Nanobody mutations against a PqqD family protein

The target is a PqqD family protein from Lysobacter daejeonensis, and the binder is a 124-residue nanobody.

Target sequence: MASNAHLSPDVRMQVTGTESVLLDLRSERYFGLNAVGTRVWQLLTANPSLQAAHQAVLQEYEVGADQLAQDMLTLVAQLAEAGLLTLDA

Starting nanobody: QVQLVESGGGLVQAGGSLRLSCAASRRTDSIKATAWFRQAPGKEREFVAKIHRTFGLSTYGDSVKGRFTISRDNAEYLVYLQMDSLKPEDTAVYYCAASDRPRFSTDLEDFDYWGQGTQVTVSS

A model of the two together, with the target as the first chain:
Amino acid sequence: MASNAHLSPDVRMQVTGTESVLLDLRSERYFGLNAVGTRVWQLLTANPSLQAAHQAVLQEYEVGADQLAQDMLTLVAQLAEAGLLTLDA
Amino acid sequence: QVQLVESGGGLVQAGGSLRLSCAASRRTDSIKATAWFRQAPGKEREFVAKIHRTFGLSTYGDSVKGRFTISRDNAEYLVYLQMDSLKPEDTAVYYCAASDRPRFSTDLEDFDYWGQGTQVTVSS
């Protein structure tokens, strides 16, 4: 979790209830996220640090730290493959 | 061995709605993503929607975006496809598919398990 995730400036988010839809203006594709995924995206909007986002989610949800870290890395890898963010060392 | 069973198909007038369900019988903890594909007569199987296990990350085919919603009920081993604003062009057999790999792909070859399909017919 030492990496930074830089969200694409071309993605627009609309929150519906606790979930969200992301629209990538470049590819014209849209994506859904559930409540926890939406919160992760919001945290990364404010601070690109994956470590900070991981700590914030741990304080807000009853989840195991190791499982959450693994799930967040999986999500970020998938979002990067889809072109919605880039990872930085 | 995972068995996928679709339900909820039927006949509906244009502009109407249907909700399809996909139930997995076993090994749902190994399933990393579930998708819907469709095939109209004489056409190739087309990607409709996919939902990943991780944070509900979902994506949609261009022809259905804004009208269809994929969702997952973790407790029930169920994946739904809510289809709104249906058009005659949506008429097809809809198939549930699943992958035990975490890849972000919509290609048919990346799905390991397939259901038998459910017919959706949209009349004008």

The site spans the target's strand residues E28 to L33, the loop residue N34, and helical surfaces at V36 to V40 and L68 to A82. Numbering runs sequentially along each chain, and every mutation is in the nanobody. All structures and outcomes here come from computation rather than measurement.

Q: Predict the effect of T54F with G56K on complex formation.

A: Complex formation is predicted to be strongly disfavoured relative to the start. In the binder's CDR2 loop, T54 rests on target D71, T74 and L75, while G56 grazes G32, L33 and N34. The mutant has no reliable pose. Added bulk may crowd the loop, but either mutation could be responsible.

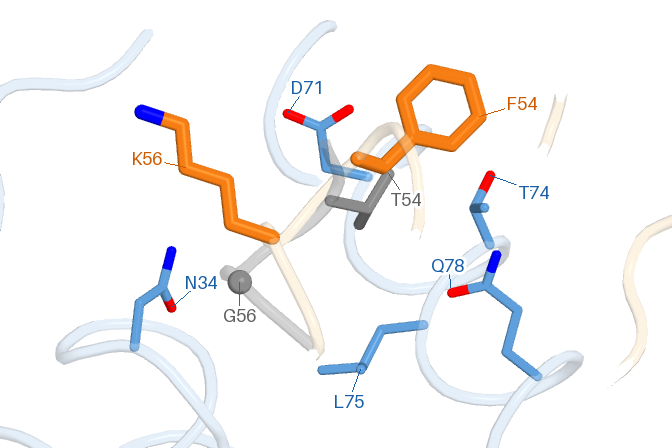
T54F and G56K near target N34, D71, T74 and L75, with old side chains gray, new ones orange and target residues blue. These views use one predicted model apiece and draw its polar contacts as dashes; the discussion ignores those that don't recur across predictions.

Q: Would the G56S, S58Q mutant bind less well than the best design so far?

A: No, it is predicted to bind about as well. S56 leans on target N34. Q58 in CDR2 keeps the backbone pairing with target G32, trading serine's additional hydrogen bond for packing. Neither mutation is kept.

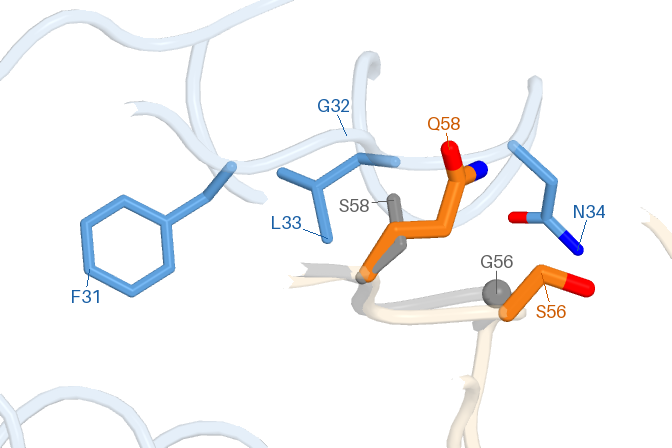
G56S and S58Q beside target F31, G32, L33 and N34.

Q: Does L57R tend to improve or spoil binding?

A: It is predicted to spoil it badly. L57 in CDR2 nestles among target F31, L33, L75, Q78 and L79, and with arginine no dependable pose emerges. A charge is probably costly to bury in this mostly hydrophobic patch.

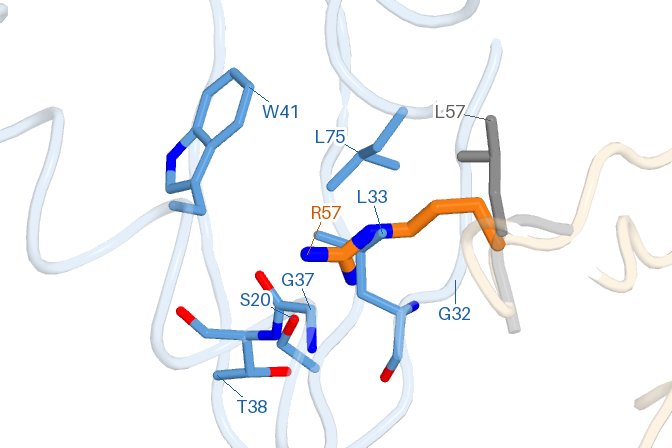
L57R overlaid on the earlier pose, near target L33, G37, W41 and L75.

Q: Say what D100E does to the interaction.

A: It is predicted to tighten it, and the mutant becomes the best design so far. Neither acid makes a lasting target contact from this CDR3 position, so the contacts do not explain the gain.

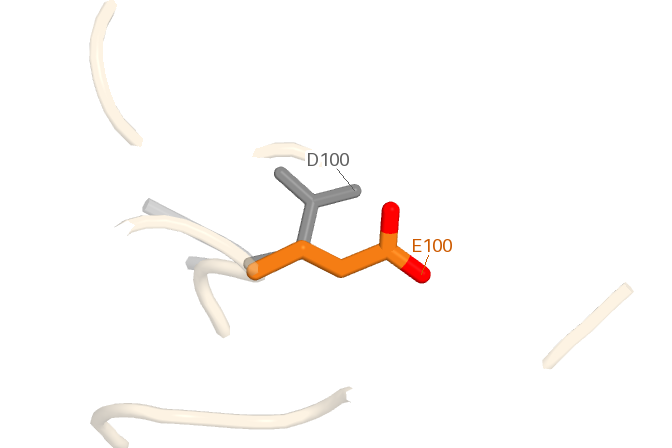
D100E, with no target residue near enough to draw.

Q: True or false: the F55E, S58G mutant would outperform the best design so far.

A: False, it is predicted to fall far short, with no credible pose. F55 in CDR2 pairs its backbone with target N34 and lies against V36, G37, L68, D71, M72 and L75. Glutamate seems ill suited to that greasy surface and the acidic D71, although glycine at 58 could also loosen the pairing with G32.

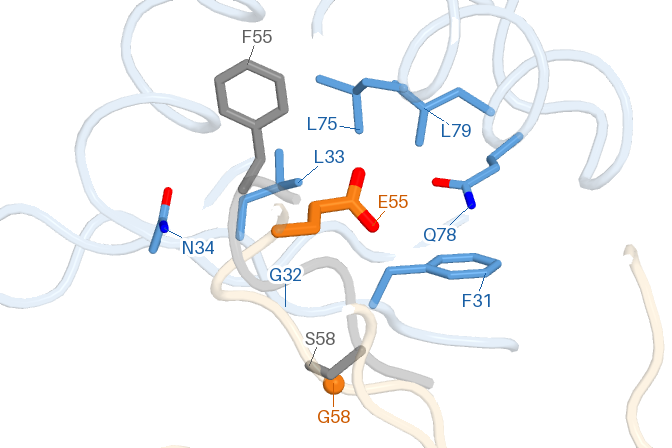
F55E and S58G overlaid on the earlier pose, near target G32, L33, N34 and L75.

Q: Predict the effect of H52G with P102D on complex formation.

A: Complex formation is predicted to be favoured, and both mutations are carried forward. Position 52 in CDR2 gives up its packing and hydrogen bond with target Q78. D102 in CDR3 keeps proline's backbone bond to Q78 and adds a side-chain bond. Aspartate may take over histidine's role, but the pair shares the credit.

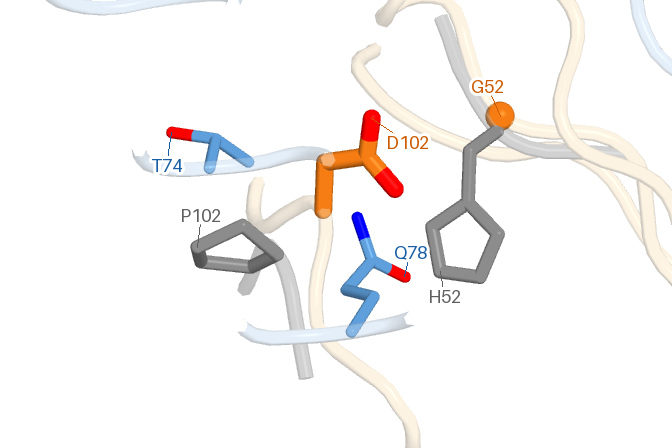
H52G and P102D near target T74 and Q78.

Q: Would the F55G, L57F mutant bind less well than the best design so far?

A: Yes, far less well in the prediction. G55 still pairs with the backbone of target N34 but loses all the ring's packing. F57 retains leucine's partners and also reaches L84, so the missing ring at 55 is the likelier cause.

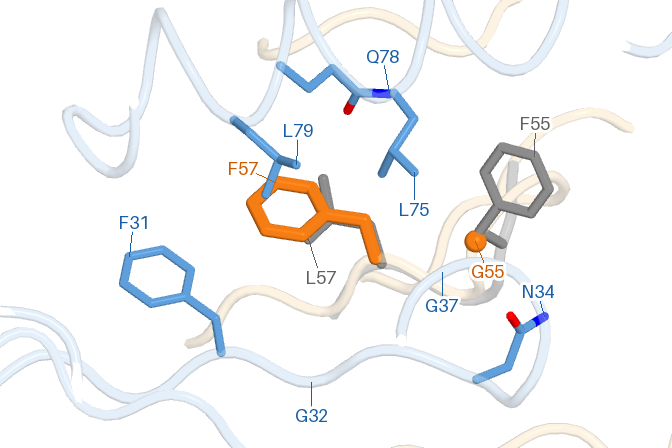
F55G and L57F among target F31, N34, G37, L75 and L79.

Q: Does L57T tend to improve or spoil binding?

A: It is expected to spoil it severely. Threonine loses target F31 and L79 and only brushes G32, L33, L75 and Q78, probably being too short and polar to fill the patch. The binder's T54 also trades packing on T74 and L75 for hydrogen bonds to N34 and D71.

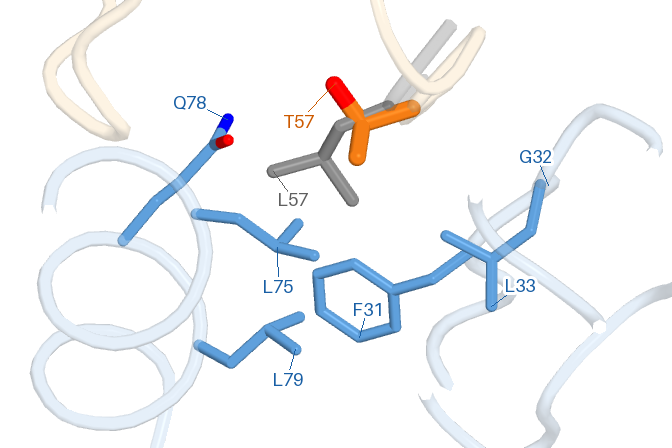
L57T facing target F31, L33, L75 and L79.

Q: Say what L57M does to the interaction.

A: It is predicted to loosen it. Methionine touches the same target residues as leucine, so the contacts alone give no reason. Its more flexible chain may cost more to hold in place.

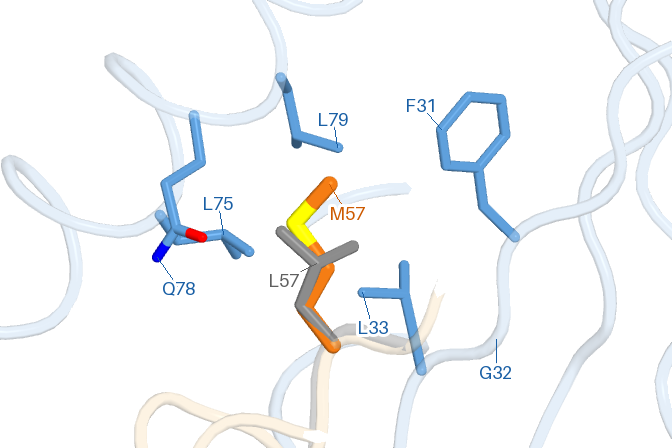
L57M among target F31, L33, L75, Q78 and L79.

Q: True or false: the G56F, S58T mutant would outperform the best design so far.

A: False, it is predicted to do far worse, and no trustworthy pose remains. Serine is accommodated at 56, but a ring may not fit beside target N34. The branched threonine next to G32 could also contribute.

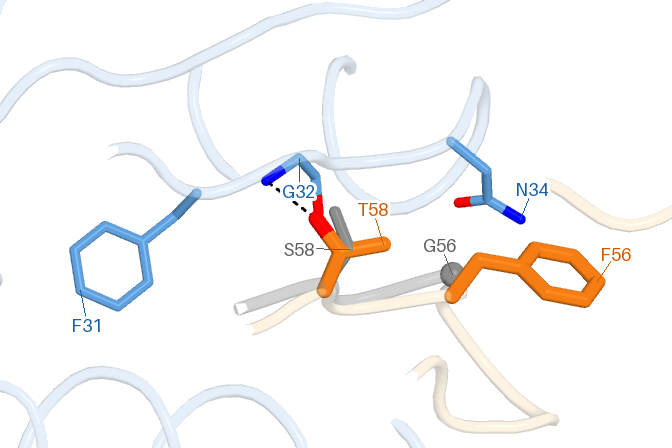
G56F and S58T near target F31, G32 and N34.

Q: Predict the effect of F104V on complex formation.

A: Complex formation is predicted to be disfavoured. F104 in CDR3 covers target F31, Q78, E81 and A82, whereas valine reaches only Q78 and E81. In this design, the lost coverage may account for the drop.

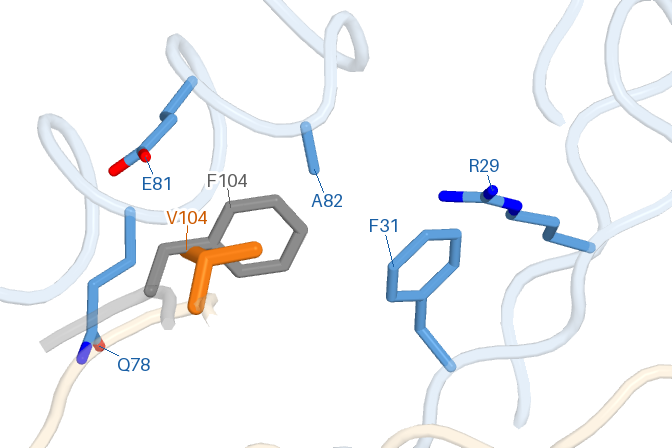
F104V near target F31, Q78, E81 and A82.

Q: Would the G56P, D102E mutant bind less well than the best design so far?

A: Yes, it is expected to bind much less well, and its pose is unresolved. Proline may distort the loop beside target N34, while the longer glutamate may disturb the hydrogen bonds to Q78. The two effects cannot be separated.

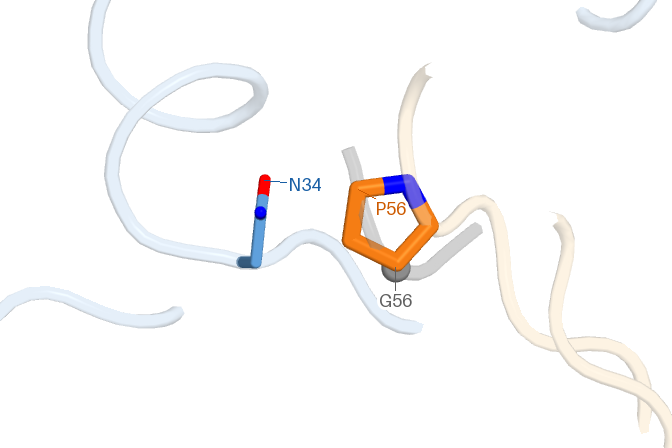
G56P beside target N34.

Q: Does F55G on its own tend to improve or spoil binding?

A: It is predicted to spoil it badly. G55 retains a backbone bond to target N34, but the ring's packing disappears, as does that of the binder's T54 on D71, T74 and L75. New backbone bonds from G56 to N34 and F104 to E81 do not compensate, suggesting that the ring anchors the loop.

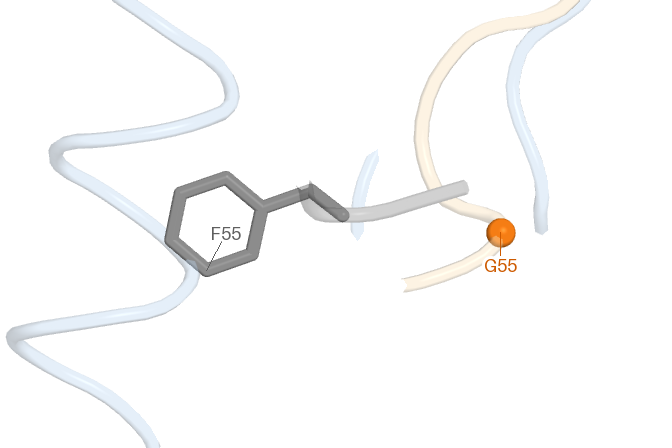
F55G, with the old binder overlaid on the new pose and no target residue close enough to draw.

Q: Say what L57M with S58N does to the interaction.

A: The pair is predicted to loosen it greatly, leaving no convincing pose in the hydrophobic patch or along target G32. L57M alone is milder, so asparagine probably adds to the damage.

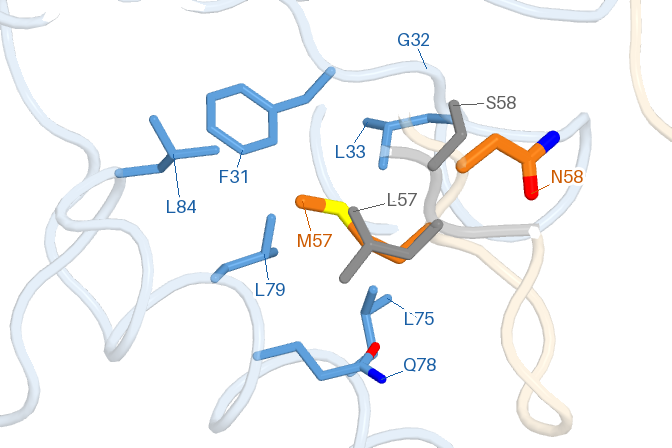
L57M and S58N near target F31, G32, L33 and L75.

Q: True or false: the R53K mutant would outperform the best design so far.

A: True, it is predicted to do better, and K53 is kept. Arginine at this CDR2 position has no stable contact, and lysine merely grazes target N34. The benefit may be indirect: F55 now reaches V40, and T54 exchanges packing on T74 and L75 for hydrogen bonds to N34 and D71. That exchange also accompanies L57T, so it is no guarantee of a gain.

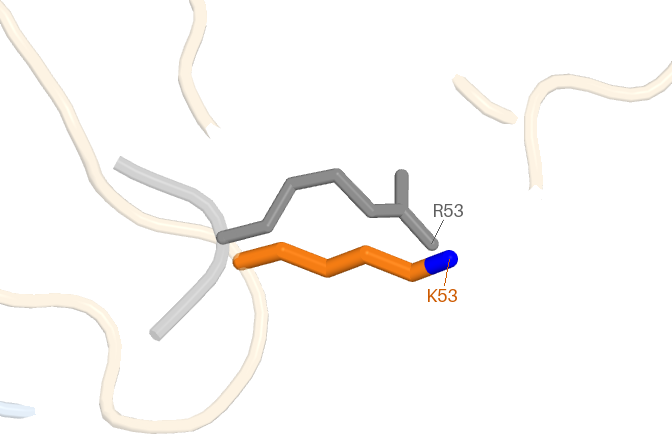
R53K, with no target residue within drawing range.

Q: Predict the effect of D102P with F104Y on complex formation.

A: Complex formation is predicted to be disfavoured. Proline rests on target T74 but loses the hydrogen bonds to Q78. Tyrosine keeps the packing on Q78, E81 and A82 and adds a backbone bond to E81. The loss at 102 is the more plausible cause, though it is not isolated.

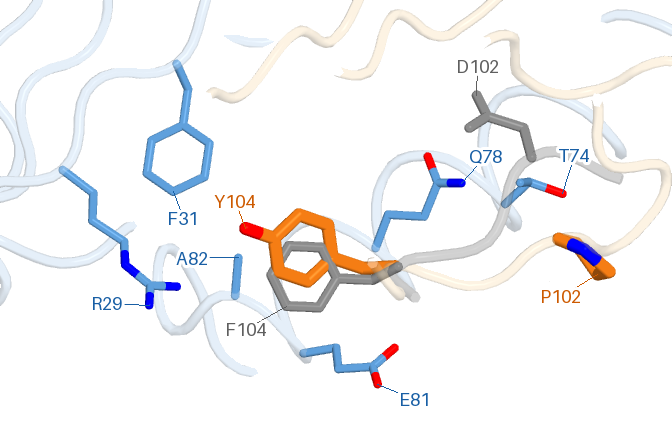
D102P and F104Y near target T74, Q78, E81 and A82.

Q: Would the S58N mutant bind less well than the best design so far?

A: Yes, less well according to the prediction. Asparagine preserves serine's hydrogen bonding with target G32 and even adds packing there, so the contacts leave the decline unexplained.

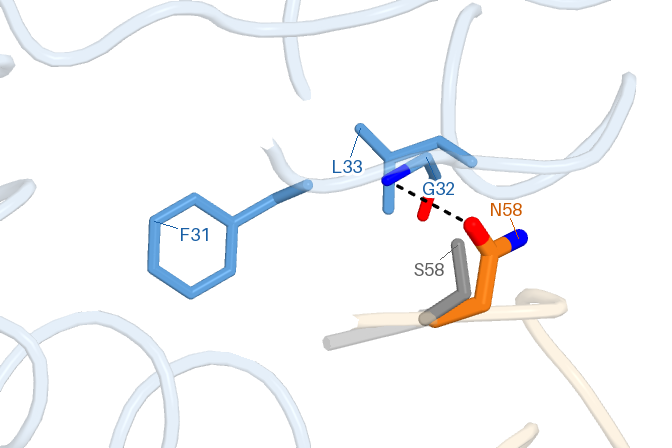
S58N beside target F31, G32 and L33.

Q: Does L57F with F104S tend to improve or spoil binding?

A: The pair is predicted to improve it, and both mutations are kept. F57 holds all of leucine's partners and extends to target L84, while S104 touches only E81. The binder's S58 swaps a hydrogen bond to G32 for packing, and D102 loses its backbone bond to Q78. A better-filled hydrophobic patch may outweigh these losses, but neither mutation is tested alone.

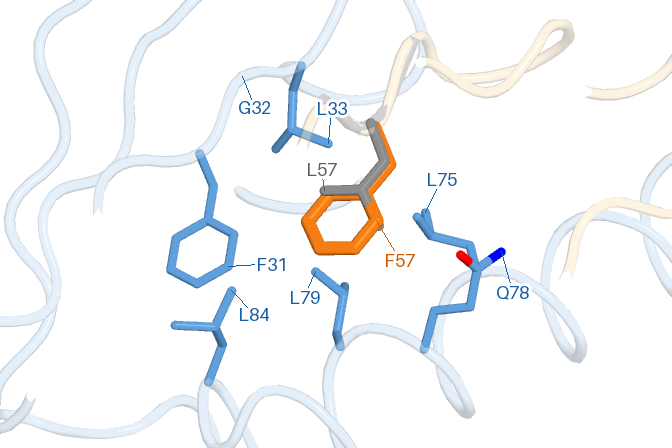
L57F among target F31, L33, L75, L79 and L84.

Q: Say what F55H with D102I does to the interaction.

A: The pair is predicted to loosen it greatly. Histidine still bonds to target N34 and gains a bond to the backbone of D71, but loses V36, G37, V40, L68 and M72. Isoleucine packs on T74 and Q78 without aspartate's hydrogen bond, and the binder's T54 loses its bond to D71. A polar ring seems a poor substitute at 55, though both mutations may contribute.

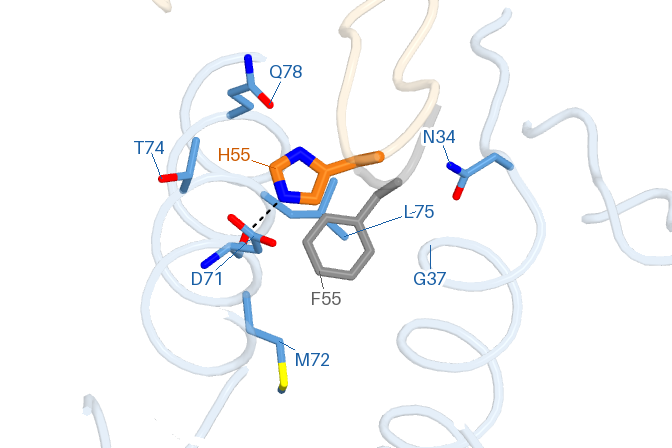
F55H near target N34, G37, D71, M72 and L75.

The best design overall carries H52G, R53K, L57F, D100E, P102D and F104S. It is predicted to bind far better than the start, with a confidently modelled interface.

Final nanobody: QVQLVESGGGLVQAGGSLRLSCAASRRTDSIKATAWFRQAPGKEREFVAKIGKTFGFSTYGDSVKGRFTISRDNAEYLVYLQMDSLKPEDTAVYYCAASERDRSSTDLEDFDYWGQGTQVTVSS

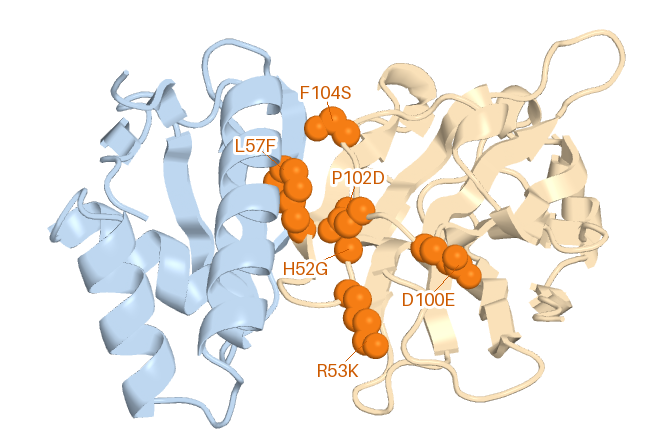
The final complex, with the target pale blue, the binder pale orange and changed side chains as orange spheres.

The predictions favour a binder built around hydrophobic side chains in CDR2. Position 55 wants phenylalanine against the target surface formed by V36, V40, L68, M72 and L75. Position 57 wants leucine or phenylalanine in the patch of F31, L33, L75 and L79, with the ring also reaching L84. Backbone pairing of binder 55 with target N34 and binder 58 with target G32 aligns the loop.

Around this core, the favoured binder has T54 bonding to target N34 and D71, a small residue at 56, serine at 58 and D102 bonding to Q78. Its T59 and Y60 rest on target F31 and Y30, and its D62 forms a salt bridge with R29. A ring at 104 appears dispensable when 57 is phenylalanine. The predictions argue against glycine at 55, arginine, threonine or methionine at 57, and asparagine at 58. On evidence from paired mutations only, they also discourage polar side chains at 55 and bulk or proline at 56.